User: The target is an acyl carrier protein from Actinomycetes.

Target sequence: MSTIRELQEHITETYLPDVDPSELDRELDLLDSGVVDSLGVLRLIAWIDKRYGLALGNADVTLDDFRTISAISDLIDRERRPVARPM

Starting nanobody, numbered sequentially along the chain: QVQLVESGGGSVQAGGSLRLSCAASGNGIRVIIAGWFRQAPGKEREGVAALNADEGTTYYADSVKGRFTVSLDNAKNTVYLQMNSLKPEDTALYYCAAILFIRNEDTGETYTRVYWGQGTQVTVSA

Backbone model:
């Protein structure tokens, strides 16, 4: 499953349960649309960190890194370590 | 060196109150988003409350609405969680988290980072 698809599934399951994951636009502004509120941003950061094995507390991030699914995917690619199997 | 330091945890009886503090230490800091998470033994970590400092808006998990209040003292860069009407199921390790804008006073460089506290224990006895 691709990173984009995993994010679409997570975000629809958590924030938009009536939306088909394939229909969630990867360029939708999750913050300005209100899909992800401020508690949701912190939850999303925690989920991404755990799901992909990232150390985001050590990364230079911006709020814009979490604005769209595409931006999150780019952040994950930037911070991902090679070759670890997920648990 | 920027750190988040929690305090205010402890033990209380059900129905009691506690106030947690999370201070962001360092110069050149501005809070963008801050919030609280908790994790009880054997359970997943859950978000409790957050605020957006720019909007002045607050957000709460359903399990704590009406009982907990999150607030920010901008002058002290300190986020608070006022916890009232505490229940045994509120027993957990409570973490603060924040997205901070930081200006390095030595270089003039600016950056935004996510910080997590180490946690403070809250125990509510029946």
């Amino acid at each position: 499953m691709s990173t984009i698809r995993e994010l679409q599934e997570h975000i629809t399951e958590t924030y938009l349960p009536d939306v088909d994951p394939s229909e969630l636009d990867r360029e939708l502004d999750l913050l300005d649309s209100g899909v992800v509120d401020s508690l949701g941003v912190l939850r999303l950061i925690a989920w991404i960190d755990k799901r992909y094995g990232l150390a985001l507390g050590n990364a230079d991030v911006t709020l814009d890194d979490f604005r769209t699914i595409s931006a999150i995917s780019d952040l994950i690619d930037r911070e991902r370590r090679p070759v670890a199997r997920p648990m | 060196q920027v750190q988040l330091v929690e305090s205010g945890g402890g033990s209380v009886q059900a129905g009691g109150s506690l106030r947690l503090s999370c201070a962001a230490s360092g110069n050149g800091i501005r809070v963008i988003i801050a919030g609280w998470f908790r994790q009880a033994p054997g359970k997943e970590r859950e978000g409790v409350a957050a605020l957006n400092a720019d909007e002045g808006t607050t957000y709460y998990a359903d399990s704590v609405k009406g009982r907990f209040t999150v607030s920010l003292d901008n002058a002290k860069n300190t986020v608070y969680l006022q916890m009232n009407s505490l229940k045994p199921e509120d027993t957990a390790l409570y973490y603060c988290a924040a997205i901070l804008f930081i200006r390095n006073e030595d270089t003039g460089e600016t950056y935004t980072r996510v910080y997590w506290g180490q946690g403070t224990q809250v125990t509510v006895s029946a």

Reply: All the structures and binding outcomes here are computed predictions, and none is an experimental measurement.

User: What does Y59→Q do? This CDR2 tyrosine rests against the target's D37 and S38.

Reply: Predicted affinity increases, and the mutant becomes the template. Glutamine still touches target D37 and adds a hydrogen bond to the backbone of S38, so its flexible amide probably suits this polar spot better than a ring. Elsewhere, binder I32 and G47 gain contacts with target L63 and R43, respectively.

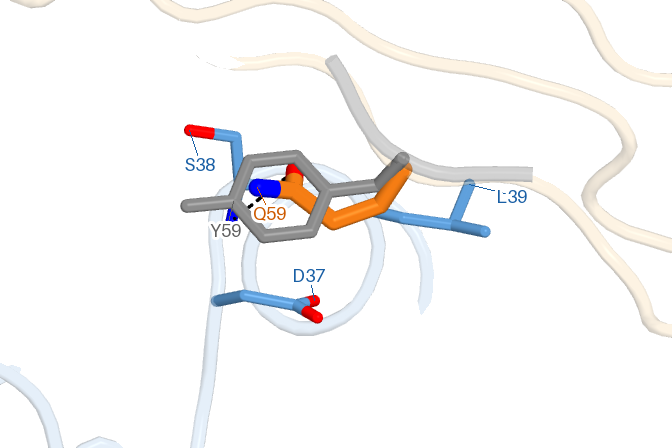
Y59→Q beside target D37, S38 and L39, with the old side chain in gray, the new one in orange and target residues in blue. Each close-up shows one of several predicted models, with close polar atoms joined by dashes; the text counts only contacts that most of the models share.

User: In CDR3, T112 touches target V61 and shares a backbone hydrogen bond with it. What about T112→I?

Reply: There is a large decrease in predicted affinity. Isoleucine keeps both contacts and adds target T62, but the binder loses its I32 and G47 contacts. A larger side chain with no hydroxyl may fit poorly against this target loop.

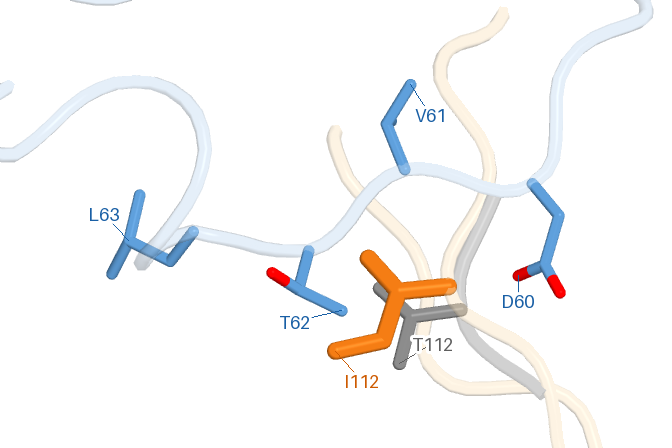
T112→I near target residues D60 to L63.

User: I33, in CDR1, packs against target S38, L42 and L63. How does I33→W fare?

Reply: Predicted affinity decreases sharply, and the mutant has no reliable binding orientation. Tryptophan is plausibly too bulky for the space between these helical residues.

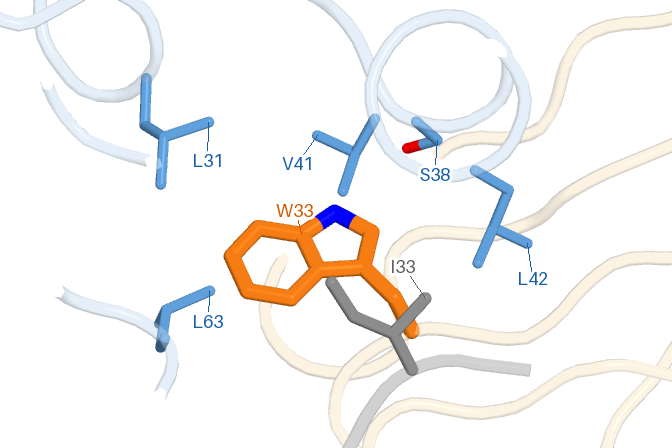
I33→W with target S38, V41, L42 and L63.

User: And Y115→L? That CDR3 tyrosine has no consistent contact with the target.

Reply: Predicted affinity decreases. Leucine only grazes target G57, while binder I32 and I33 both lose touch with target L63. The tyrosine may help indirectly by supporting the binder's loops.

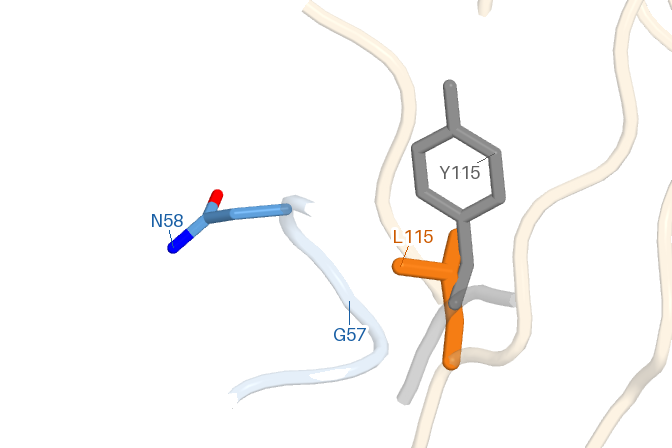
Y115→L near target G57 and N58.

User: What if I33, against target S38, L42 and L63, is changed by I33→D?

Reply: The mutation greatly decreases predicted affinity. Aspartate hydrogen-bonds to target S38 but gives up L42 and L63. A new salt bridge between binder R113 and target D60 does not make up for this, likely because a charge is costly beside those leucines.

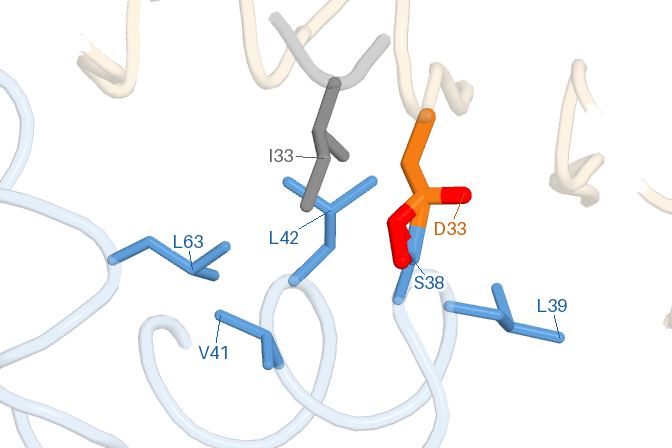
I33→D with target S38, V41, L42 and L63.

User: How about I33→K, placing a positive charge by target S38, L42 and L63?

Reply: Again predicted affinity decreases steeply, this time with no dependable placement on the target. Since both charges fare badly, the site seems to need a nonpolar side chain.

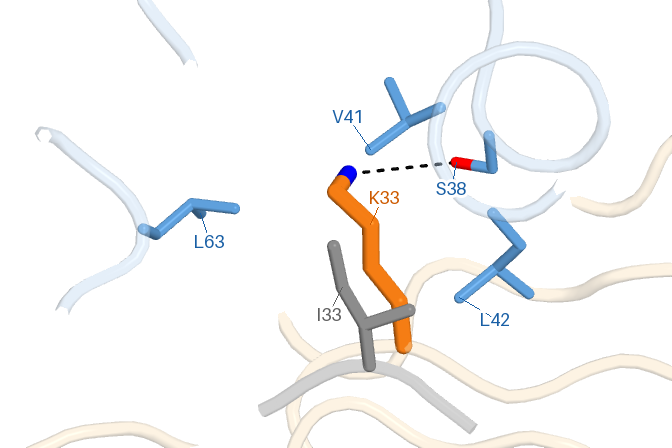
I33→K with target S38, V41, L42 and L63.

User: And I33→L, at the same contact with target S38, L42 and L63?

Reply: Predicted affinity is essentially unchanged, so the template keeps isoleucine. Leucine holds on to target S38 and L42 and trades L63 for V41. Its matching size and hydrophobicity probably make it a workable substitute.

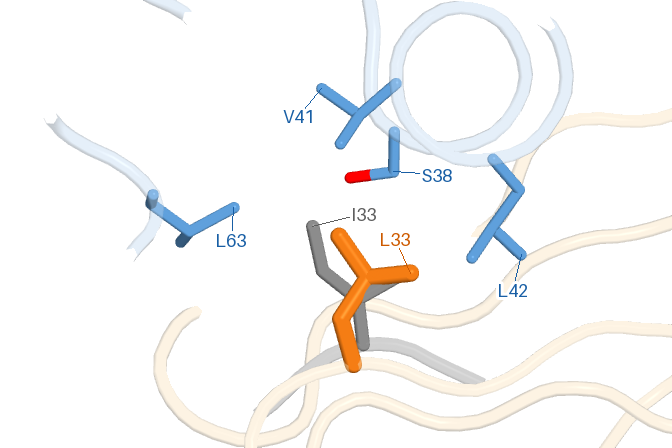
I33→L with target S38, V41, L42 and L63.

User: I99, in CDR3, sits against target I45. What happens with I99→V?

Reply: This one decreases predicted affinity. Valine just brushes target L42 and I45, suggesting that it is too short to pack well against the helix.

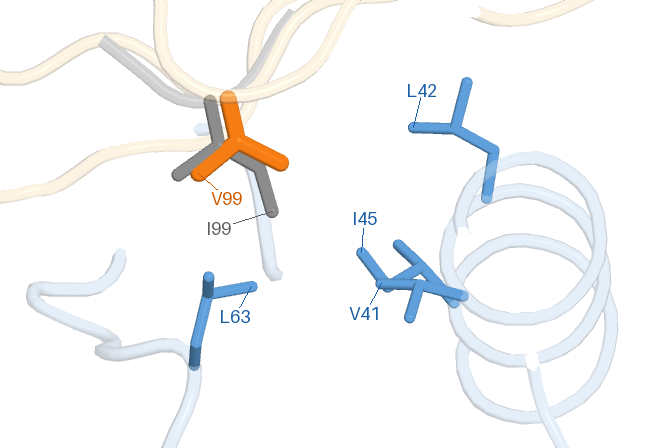
I99→V with target V41, L42, I45 and L63.

User: What does Y115→I do, given that the tyrosine makes no lasting target contact?

Reply: Predicted affinity decreases. Isoleucine makes no steady contact either, and binder I32 and I33 again lose target L63. An indirect role for the tyrosine fits both mutants, though its own contacts offer no explanation.

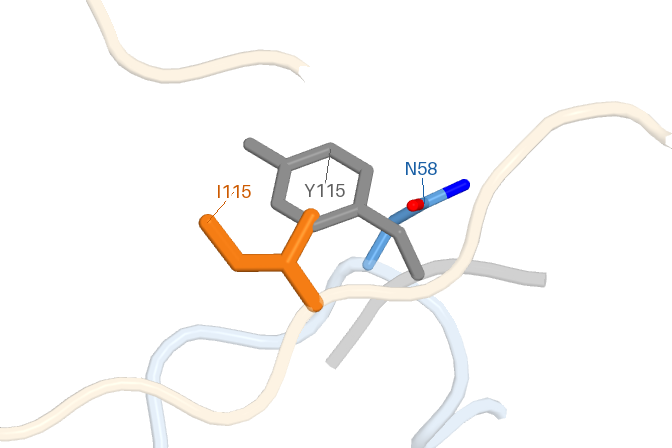
Y115→I near target N58.

User: Q59 touches target D37 and hydrogen-bonds to the S38 backbone. How does Q59→F compare?

Reply: The result is a decrease in predicted affinity. Phenylalanine lies against both target residues, as tyrosine did, but cannot form the hydrogen bond. That points to the amide as glutamine's advantage.

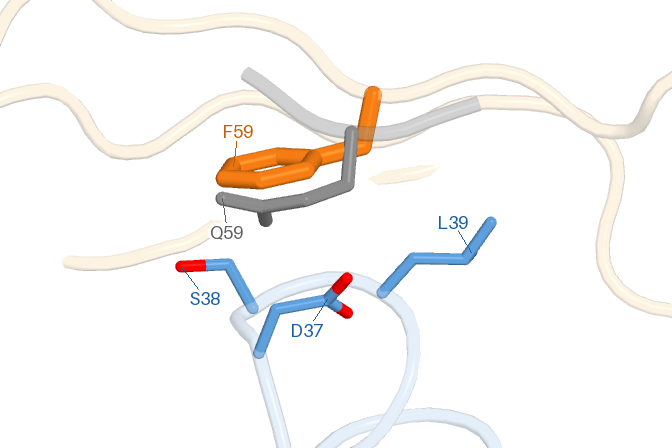
Q59→F with target D37, S38 and L39.

User: What about I99→D, where the isoleucine meets target I45?

Reply: Predicted affinity decreases by a wide margin, and no trustworthy binding arrangement emerges. Aspartate is both short and charged, presumably a poor match for this hydrophobic surface.

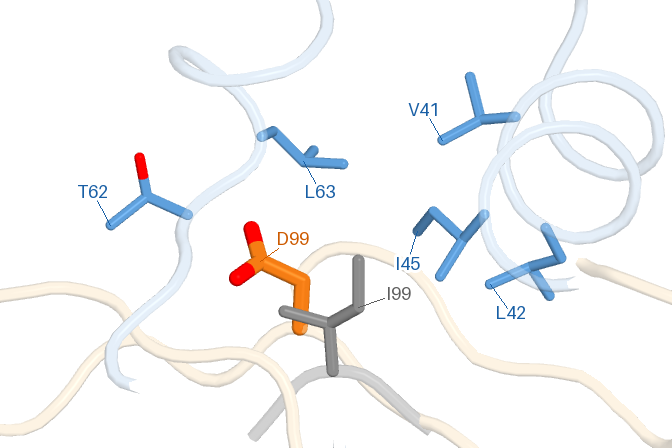
I99→D with target V41, L42, I45 and L63.

User: And I33→Y, in place of the isoleucine touching target S38, L42 and L63?

Reply: A large decrease in predicted affinity follows. Of those target residues, tyrosine reaches only S38, and binder I32 loses target L63 as well. Like tryptophan, it probably cannot fit where isoleucine does.

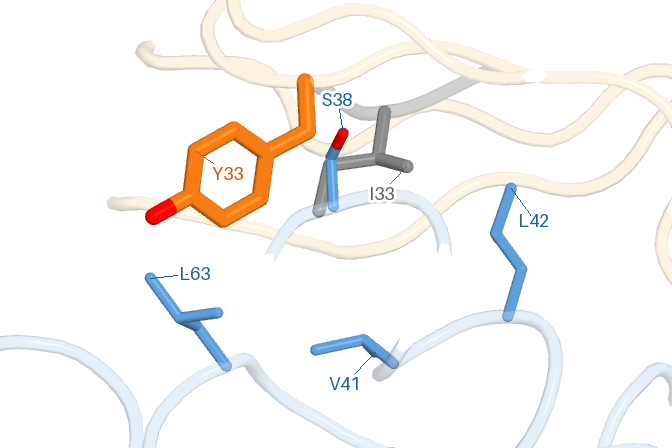
I33→Y with target S38, V41, L42 and L63.

User: What does T112→S do to the threonine's packing and backbone bond with target V61?

Reply: Predicted affinity increases, making this mutant the template, with Q59 and S112. Serine keeps the V61 backbone bond, gains a hydrogen bond involving target D60 and touches T62. Binder Q59 also bonds to the backbone of target L39, although binder I33 loses target L63. Dropping a methyl while keeping the hydroxyl may let CDR3 settle better against the target loop.

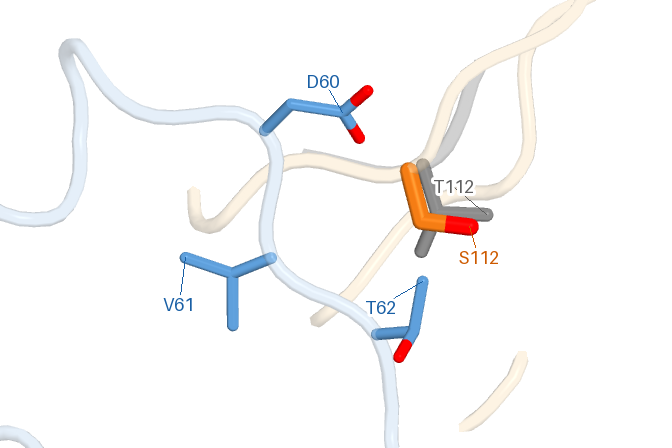
T112→S with target D60, V61 and T62.

User: In this template, I33 contacts target S38, V41 and L42. What about I33→A?

Reply: Predicted affinity decreases substantially. Alanine touches only target S38, and the binder shifts: its Q59 loses the D37 and S38 contacts, and its E55 approaches the target's like-charged D37. Isoleucine's bulk appears to help hold the binder in position.

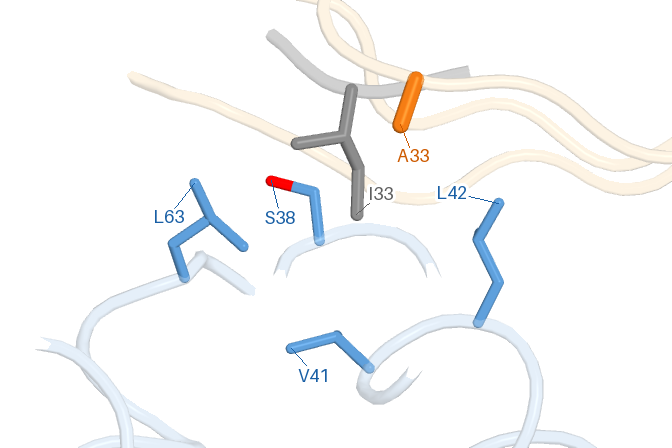
I33→A with target S38, V41, L42 and L63.

User: S112 hydrogen-bonds with target D60 and V61 and touches T62. How does S112→Y fare?

Reply: It brings a steep decrease in predicted affinity. Tyrosine keeps all those contacts, and only the bond from binder Q59 to target L39 disappears, so the contacts hardly explain a loss this large. Excess bulk is a possibility, as with isoleucine here.

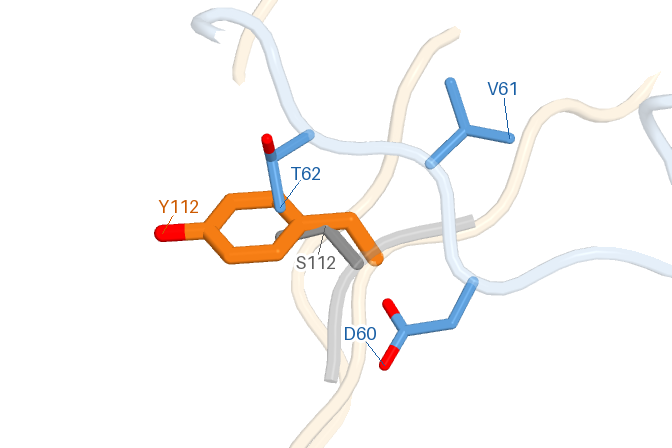
S112→Y with target D60, V61 and T62.

User: Its CDR3 neighbor, R113, leans on target G57. What happens with R113→S?

Reply: Predicted affinity increases, and S113 joins Q59 and S112 in the template. Serine hydrogen-bonds to the backbone of target L56, G57 and A59, while its own backbone pairs with V61. Binder Y111 gains a bond to target A59, and binder I33 regains target L63. A short hydroxyl side chain likely tucks into a turn that arginine could only lie across.

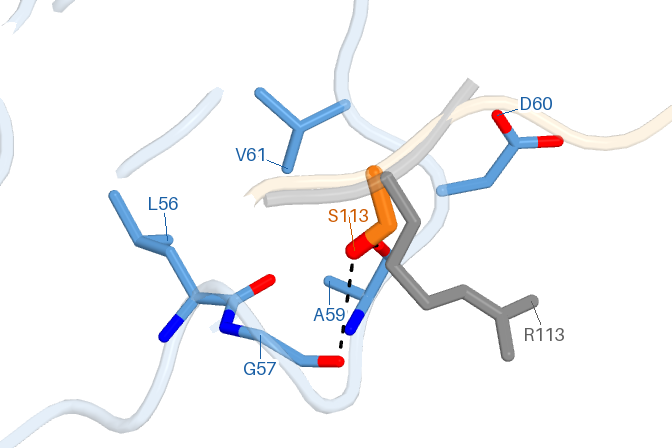
R113→S with target L56, G57, A59, D60 and V61.

User: S112 now bonds to the backbone of target V61 through both its own backbone and its side chain. What about S112→A?

Reply: Predicted affinity decreases greatly. Alanine touches target L63 and pairs with its backbone instead of V61's, while binder Q59 and Y111 lose their bonds to target S38 and A59. Small size alone is apparently not enough, and the hydroxyl may keep the two chains aligned.

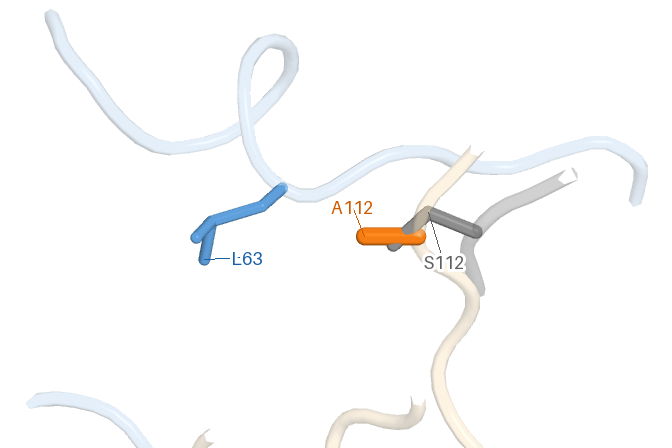
S112→A near target L63, with the old binder overlaid on the new pose.

User: E105, in CDR3, has no regular contact with the target. What does E105→I do?

Reply: Predicted affinity stays about level, and the template keeps glutamate. Isoleucine makes no steady contact either, which probably explains the small effect, although binder Y111 loses its contacts with target A59.

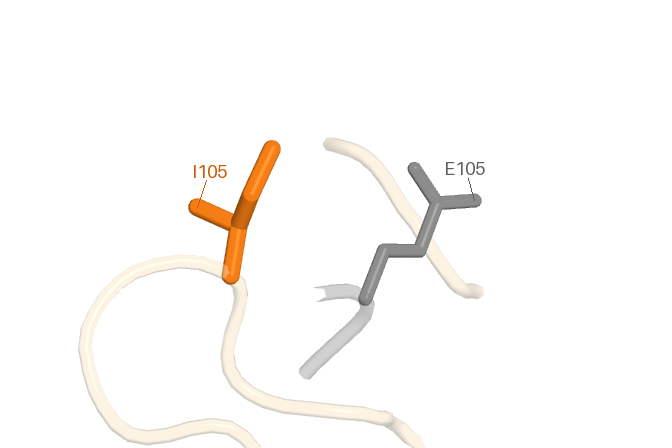
E105→I, with the old binder overlaid on the new pose and no target residue close enough to draw.

User: Which design is best overall?

Reply: The template carrying Y59→Q, T112→S and R113→S. Its predicted affinity is far higher than the starting nanobody's, and its interface is modelled with confidence.

Final sequence: QVQLVESGGGSVQAGGSLRLSCAASGNGIRVIIAGWFRQAPGKEREGVAALNADEGTTQYADSVKGRFTVSLDNAKNTVYLQMNSLKPEDTALYYCAAILFIRNEDTGETYSSVYWGQGTQVTVSA

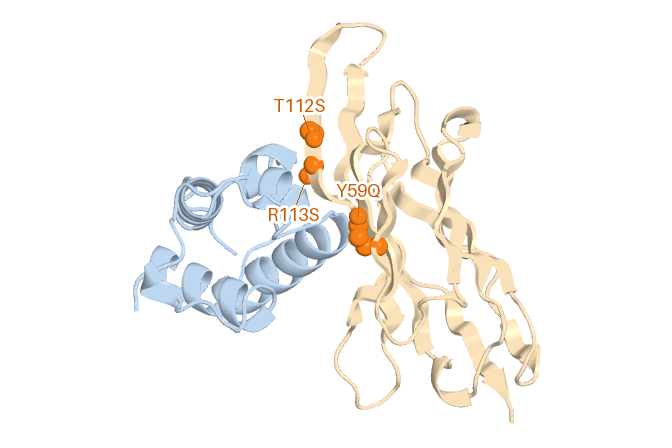
The final complex, with the target in pale blue, the binder in pale orange and the mutated side chains as orange spheres.

User: What does this target want from a binder?

Reply: The predictions favor medium-sized hydrophobic side chains against the target patch formed by V41, L42, I45 and L63. Binder position 33 suits isoleucine or leucine, and position 99 prefers isoleucine to valine or aspartate. Binder I32, F37, A50, V114 and W116 add packing on and around this patch, though no mutant tests them.

At the patch's edges, the predictions favor hydrogen bonds to the target's backbone: glutamine at binder position 59 for target S38 and L39, and serines at binder positions 112 and 113 for the target stretch from L56 to V61, supported by binder Y111.

They disfavor charges, aromatic rings or alanine at binder position 33, rings at 59, and bulk or loss of the hydroxyl at 112. They also favor keeping binder Y115 over leucine or isoleucine, even though it makes no steady contact with the target.